# Swapping side chains on a nanobody against an Rrf2 regulator

An aspartate on a helix of the target, an Rrf2 family transcriptional regulator from Sulfuricurvum, sat at the heart of this binding site. The starting nanobody surrounded its negative charge with salt bridges and hydrogen bonds.

Target sequence: MAGISTKGSYGLAAMYELALHYGQGHLQIRDIAEKANIPQNYLEQILATLRKEGLIQSIRGAGGGYLLAKAPNTIAVFEILVALEGELCNPTDERLQPILHLYWNRIRDDMKNVFSESLQDLVDQGNAMDQQSMYFI

Starting nanobody: DVQLVESGGGVVQPGGSLRLSCVASGYTSSIVSWGWYRQAPGKEREKVAHIGSKGSTAYADSAKGRFTISRDESKNTVYLQMNSLRPEDTAAYYCRATVLGYPGGYWGQGTLVTVSS

This is the structural model for those sequences.
């Protein structure tokens, strides 16, 4: 079983913080690292990958930073994970028995469905959870 | 569990309008957000519209200005008003509901929209 690596987990956390800030300008790497609790050196590598894959943009200059390249409702969680982990459950050996190609294709399709929510759906869930917590404080 | 049933698809000419409906049943109070997705033959499924539990909406660029998502809480129903329809809007349209902590969500069976002269 292939798990989601620290890179995938931290990358989703960074994207979540950028989604929470969407429409409010950009976040500097220090702010993303603090909010997402990610070591800044590792975050630099993650953001470089996310930018290369077209999920975020960088803004140069004083007060620069990062923002989502497209609206959170258009970004599936699966897209983020594939950008950071590479192909999930996708064996490339063409010599595999046909039944094993079918097996892995089904697993990959199931994973795509499990991760099908958009980043906006994840944000909405986080907000709902926070309001429940405030009710019981 | 939540069950979703879409309706309102059909065949229209370019420039026409359709209104899709998605009726939810089951544990509908647990729904956090709703979305409309579409999938044309041979293409990846794409999210075209989103509505949160507090009524905030968002759209894909391909849908902005032409599509409007709305919700009737009393009927557990979400709508997609589609105006100025184009042949490239031809697809199966699916309703999805997100429940807290269930990332796969719940999907309807879809309703077919065909835009052709």
């Amino acid at each position: 079983m292939a798990g989601i690596s620290t890179k995938g987990s931290y990358g989703l956390a960074a994207m979540y913080e950028l989604a929470l800030h969407y429409g409010q300008g950009h976040l500097q790497i220090r702010d993303i690292a603090e909010k997402a609790n990610i070591p800044q050196n590792y975050l630099e590598q993650i953001l470089a990958t996310l930018r290369k894959e077209g999920l975020i943009q960088s803004i140069r200059g004083a007060g620069g930073g990062y923002l989502l390249a497209k609206a959170p409702n258009t970004i599936a969680v699966f897209e983020i994970l594939v950008a950071l982990e590479g192909e999930l459950c996708n064996p490339t050996d063409e010599r595999l028995q046909p039944i094993l190609h079918l097996y892995w294709n089904r697993i990959r399709d199931d994973m795509k469905n499990v991760f099908s929510e958009s980043l906006q759906d994840l944000v909405d869930q986080g907000n709902a959870m926070d309001q429940q917590s405030m009710y019981f404080i | 569990d939540v069950q979703l049933v879409e309706s309102g698809g059909g065949v229209v000419q370019p420039g026409g309008s359709l209104r899709l409906s998605c009726v939810a049943s089951g544990y509908t109070s647990s729904i956090v957000s709703w979305g409309w997705y579409r999938q044309a033959p041979g293409k990846e499924r794409e999210k075209v519209a989103h509505i949160g539990s507090k009524g905030s909406t968002a759209y894909a660029d391909s849908a902005k200005g032409r599509f409007t998502i709305s919700r009737d809480e009393s009927k557990n129903t979400v709508y997609l008003q589609m105006n100025s329809l184009r042949p490239e809007d031809t697809a199966a349209y699916y309703c999805r509901a997100t429940v807290l902590g269930y990332p796969g969500g719940y999907w309807g069976q879809g309703t077919l929209v065909t835009v052709s002269s």

That aspartate was Asp121. Numbering runs sequentially along each chain, without an antibody scheme, and every swap was made in the nanobody. All structures and outcomes here were computed predictions, unverified by experiment.

## A58H

Ala58, in the nanobody's CDR2 loop, rested against the target's Asn73. Swapping it for histidine was likely a large setback.

The variant could not be placed reliably on the target, perhaps because a rigid ring needed more room than a methyl group.

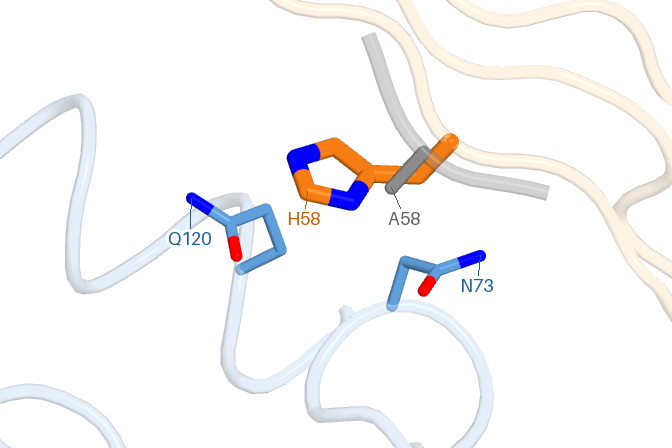
A58H near Asn73 and Gln120, with the old side chain in gray, the new one in orange and target residues in blue. These views use one predicted model apiece and draw its polar contacts as dashes; the discussion ignores those that don't recur across predictions.

## L100H

Histidine next replaced Leu100 in CDR3, which lay against the target's Gln125 and Met129. For predicted binding, the result was a heavy loss relative to the starting design.

No dependable complex emerged. Greasy leucine probably suited the methionine better than a polar ring did.

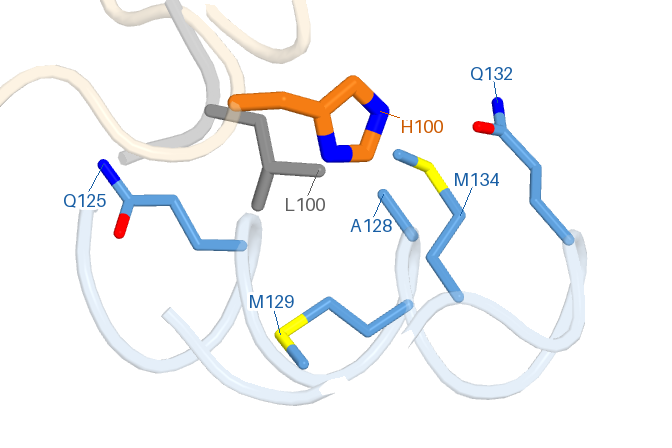
L100H with the target's Gln125, Ala128, Met129, Gln132 and Met134.

## G52S, V99L and L100Q

This variant changed Leu100 along with Gly52 and Val99, which grazed the target's Asp124 and Gln125, respectively. Modelled binding went sharply downward.

The binding geometry was uncertain. Losing leucine beside Met129 may again have mattered, but no single swap could be blamed.

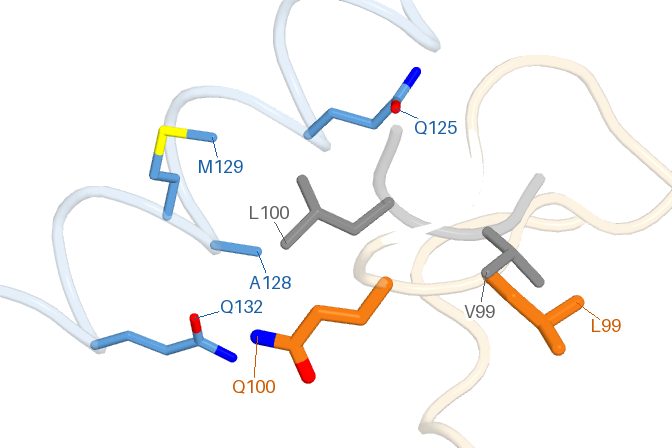
L100Q and V99L laid onto the earlier design's pose, near the target's Gln125, Ala128, Met129 and Gln132.

## H50S, G52R and Y102Q

His50 in CDR2 hydrogen-bonded to the target's Asp121 and Asp124 and leaned on Asn73 and Gln120. Gly52 only brushed Asp124, as Tyr102 did Glu117 and Gln125. With all three swapped, the computed change in binding was a steep decrease.

The model found no convincing fit. Serine was plausibly too short to maintain histidine's network, though the other swaps could have contributed.

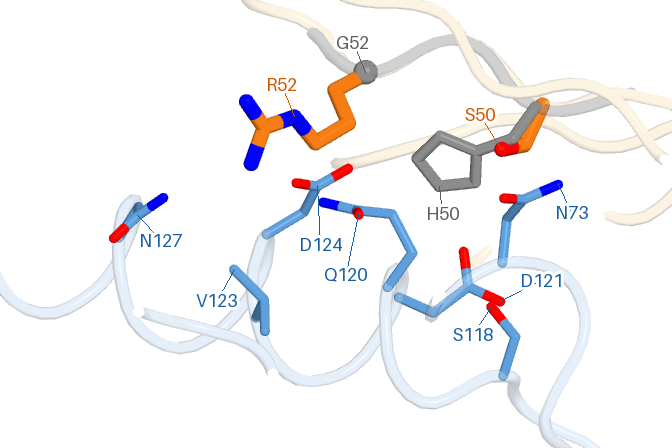
H50S and G52R laid onto the earlier design's pose, with target residues including Asn73, Gln120, Asp121 and Asp124.

## P103N

Pro103 in CDR3 skimmed the target's Asn113, Val114, Ser116 and Glu117. With asparagine there, predicted affinity declined.

Asn103 made no lasting contact. The nanobody gained interactions from Tyr37 to Asp121, Lys47 to Asn73 and Arg96 to Glu117, but lost His50's hydrogen bond to Asp121 and Gly104's backbone bond to Val114. Proline's stiffness may have held the loop in a useful shape.

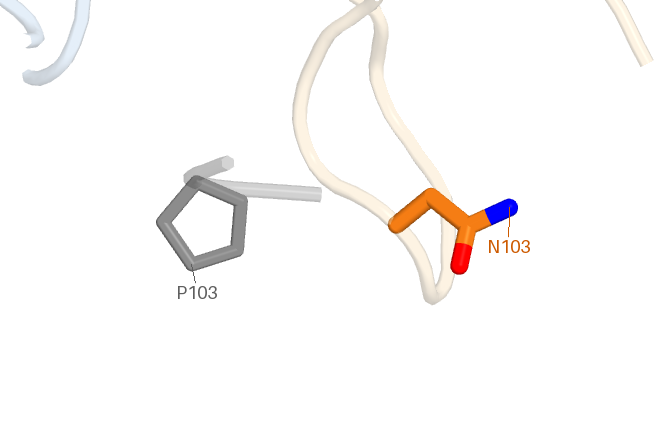
P103N, with the old binder laid onto the new pose and no target residue close enough to draw.

## S33A

Ser33 in CDR1 hydrogen-bonded to the target's Asp121 and sat against Asp124. Trimming it to alanine was likely a wash.

Ala33 still touched Asp124, while the hydrogen bonds from the nanobody's His50 to Asp121 and Gly104 to Val114 disappeared. The hydroxyl seemed dispensable, perhaps because Asp121 had other partners. The swap was not kept.

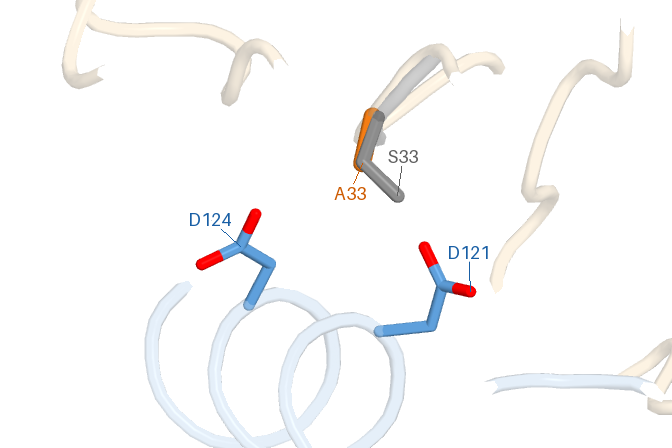
S33A beside the target's Asp121 and Asp124.

## T98K

Thr98 in CDR3 hydrogen-bonded to the target's Asp121 and nestled against it and Gln125. When binding was modelled for the lysine variant, the result was a large loss.

Its position on the target was unresolved. A positive charge near aspartate looks attractive, but lysine was probably too long for threonine's niche.

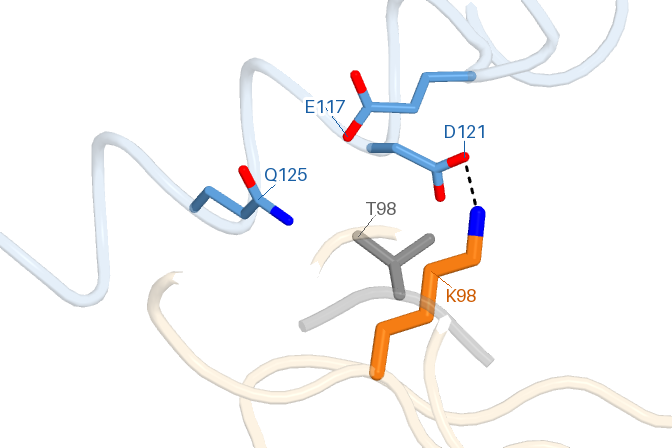
T98K among the target's Glu117, Asp121 and Gln125.

## A58G

This swap removed the methyl group of Ala58, the residue resting on the target's Asn73. Predicted binding moved upward, making this the best design so far.

Gly58 hardly touched Asn73, but the backbone of neighbouring Tyr59 now hydrogen-bonded to it. A smaller, more flexible residue may have let the strand settle closer.

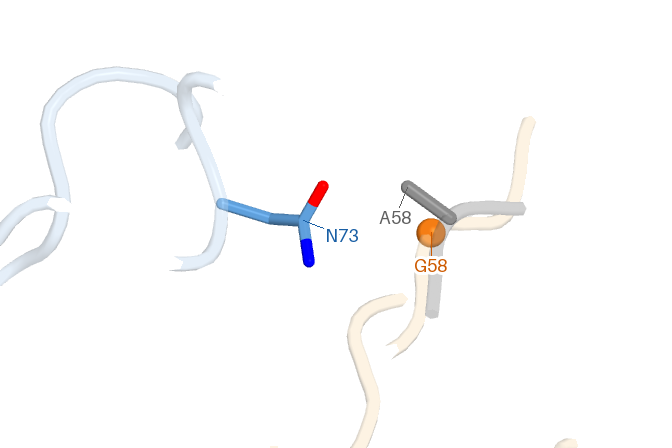
A58G beside the target's Asn73.

## K54R, S56N and Y102R

With Gly58 carried forward, three peripheral positions changed. Lys54 grazed the target's Gln131, Ser56 had no steady partner, and Tyr102 brushed Gln125. The computed change in binding was an increase, and all three swaps were kept.

Arg54 lay against the target's Asn127, Asn56 hydrogen-bonded to Asp124, and Arg102 just reached Glu117. The nanobody's Arg96 gave up its salt bridge with Asp121 while gaining bonds to the backbones of Asn113 and Ser116, and Gly101 lost its bond to Gln125. Asparagine's longer reach toward Asp124 may have helped, but its contribution was not isolated.

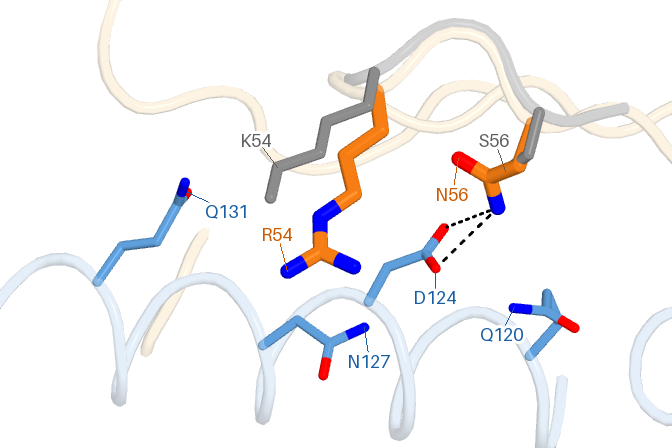
K54R and S56N with the target's Gln120, Asp124, Asn127 and Gln131.

## R54N

The new Arg54, lying against the target's Asn127, became asparagine. Expected affinity showed no real departure from the best design so far.

Asn54 found no steady partner, suggesting that the Asn127 contact was worth little. Arginine stayed.

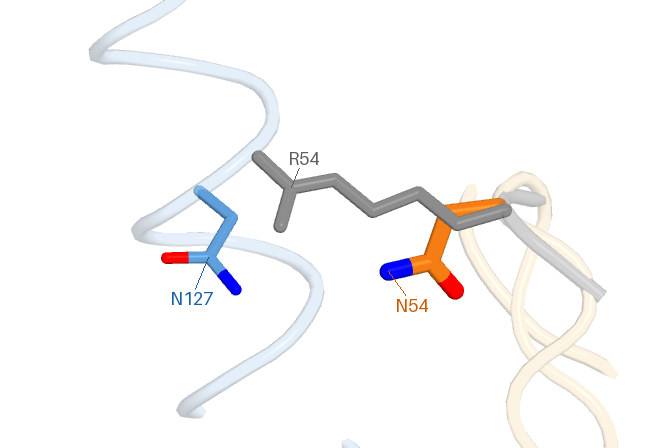
R54N near the target's Asn127.

## R54K

Here Arg54, still against the target's Asn127, returned to its original lysine. This likely made little difference, and arginine was retained.

Lys54 only skimmed Asn127 and Gln131. The earlier gain therefore probably came from S56N, Y102R or both.

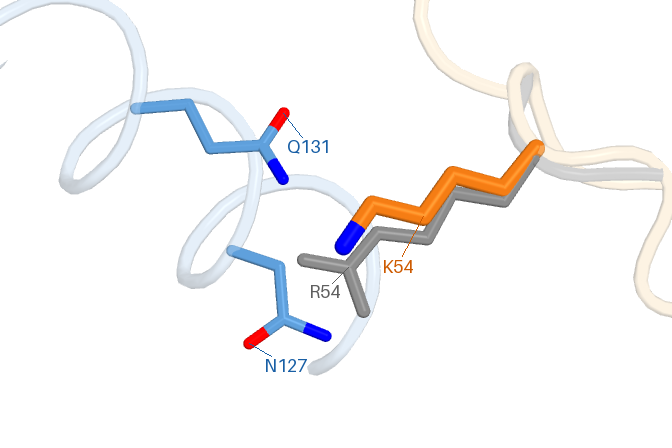
R54K near the target's Asn127 and Gln131.

## V32L

Val32 in CDR1 fitted against Asp124, Gln125 and Ala128 on the target's helix. For the leucine variant, the binding prediction was a severe loss against the best design so far.

No trustworthy arrangement was found. Leucine is also hydrophobic and only one carbon larger, which suggested a tight limit on size or shape.

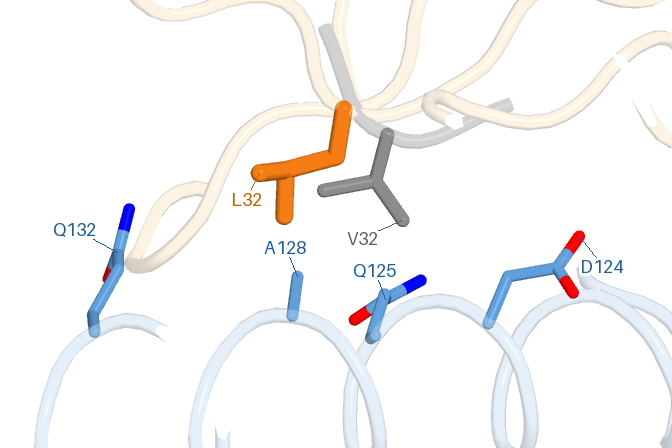
V32L against the target's Asp124, Gln125, Ala128 and Gln132.

## G58R

Gly58, in faint contact with the target's Asn73, became arginine. The direction of modelled binding was downward.

Arg58 stretched across the target's Tyr22, Asn73 and Gln120, hydrogen-bonding to the last. Meanwhile the nanobody's Ser33 lost its packing with Asp124, His50 its packing with Asn73, and Arg96 its bond to Asn113. Flexible arginine apparently found room more easily than histidine had, but at the expense of the surrounding fit.

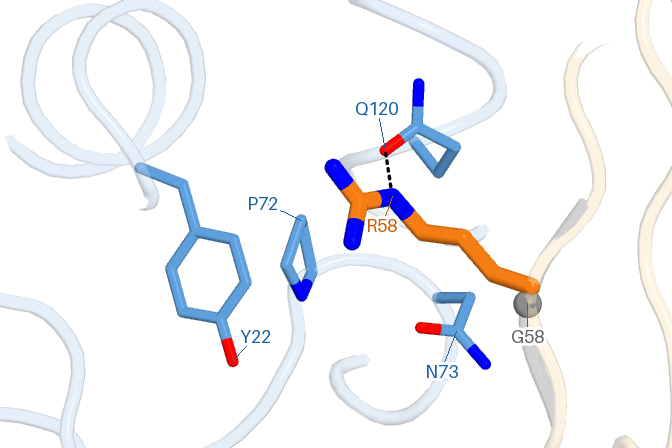
G58R with the target's Tyr22, Pro72, Asn73 and Gln120.

## N56D, Y59M and G105A

Asn56 hydrogen-bonded to the target's Asp124, Tyr59's backbone bonded to Asn73, and Gly105 brushed Glu117. Swapping them together produced a large decrease in predicted binding.

The model could not settle on a complex. Asp56 may have been repelled by Asp124, though either companion swap could also have done harm.

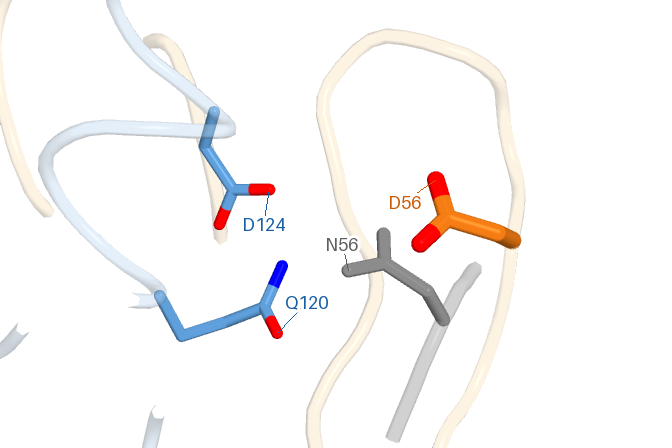
N56D near the target's Gln120 and Asp124.

## V32H

Histidine replaced Val32 in its seat on the target's Asp124, Gln125 and Ala128. Computed affinity fell far below that of the best design so far.

The placement was too uncertain to read contacts from. Together with leucine, this pointed to bulk as the problem, whether polar or greasy.

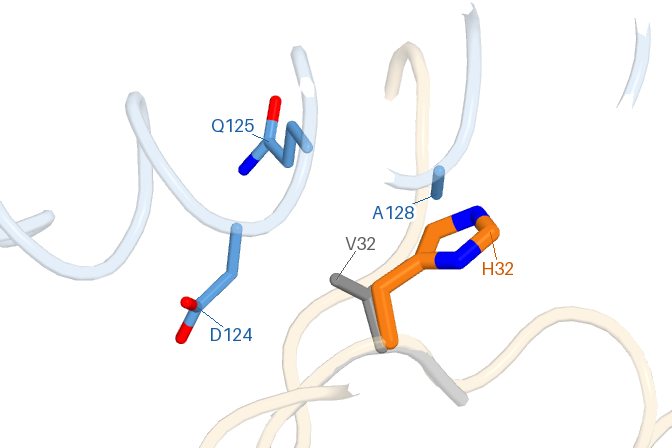
V32H against the target's Asp124, Gln125 and Ala128.

## R96K

Arg96 in CDR3 hydrogen-bonded to the target's Ser116 side chain and the backbones of Asn113 and Ser116, and it pressed against Ser116 and Glu117. Swapping it for lysine was likely an improvement, and the change was kept.

Lys96 preserved the positive charge but retained only a hydrogen bond to Ser116. The contacts did not explain the gain.

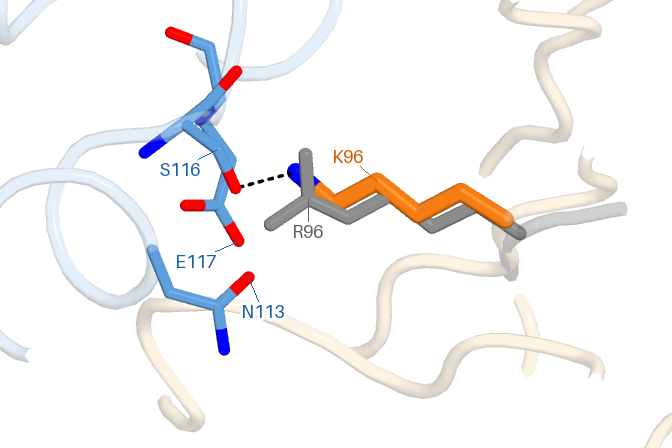
R96K with the target's Asn113, Ser116 and Glu117.

## K54R, S56N, A58G, R96K and Y102R together

The best design overall carried these five swaps. Its predicted binding was far better than the starting nanobody's, and its interface was modelled with confidence.

Final nanobody: DVQLVESGGGVVQPGGSLRLSCVASGYTSSIVSWGWYRQAPGKEREKVAHIGSRGNTGYADSAKGRFTISRDESKNTVYLQMNSLRPEDTAAYYCKATVLGRPGGYWGQGTLVTVSS

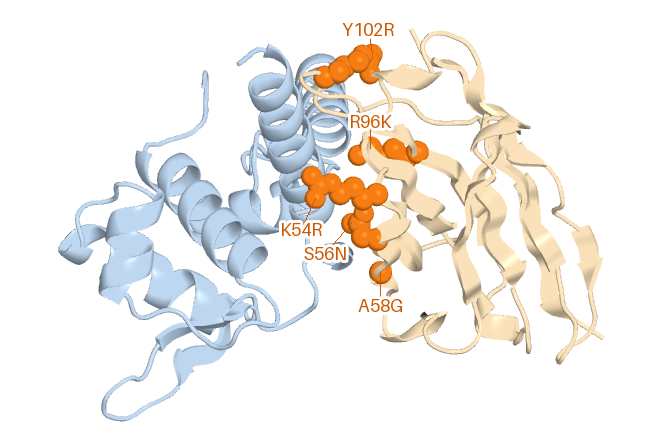
The whole final complex, with the target in pale blue, the binder in pale orange and side chains that differ from the start as orange spheres.

## What this target wants

The predictions favored hydrogen-bond donors and positive charge around the target's acidic helix. The nanobody's His50 bridged Asp121 and Asp124, Lys47 paired with Asp121, and neutral Asn56 reached Asp124. Compact Thr98 fitted against Asp121, while position 33 accepted serine or alanine. Further along the helix, the model preferred closely fitting hydrophobic residues: Val32 by the target's Ala128 and Leu100 by Met129.

Around that core, glycine did best at nanobody position 58, where the adjacent backbone met Asn73, and lysine outperformed arginine at 96, facing Ser116. The nanobody's Glu44, Trp107 and Gly104 held the target's Lys112, Asn113 and Val114, respectively, though none was varied. Position 54 tolerated each polar residue tried.

The predictions argued against extra bulk at nanobody positions 32, 58 and 98, polar replacements for Leu100, and trading Pro103 for asparagine. Less certainly, because those swaps came in groups, they also disfavored shortening His50 or placing an acid at 56, opposite the target's Asp124.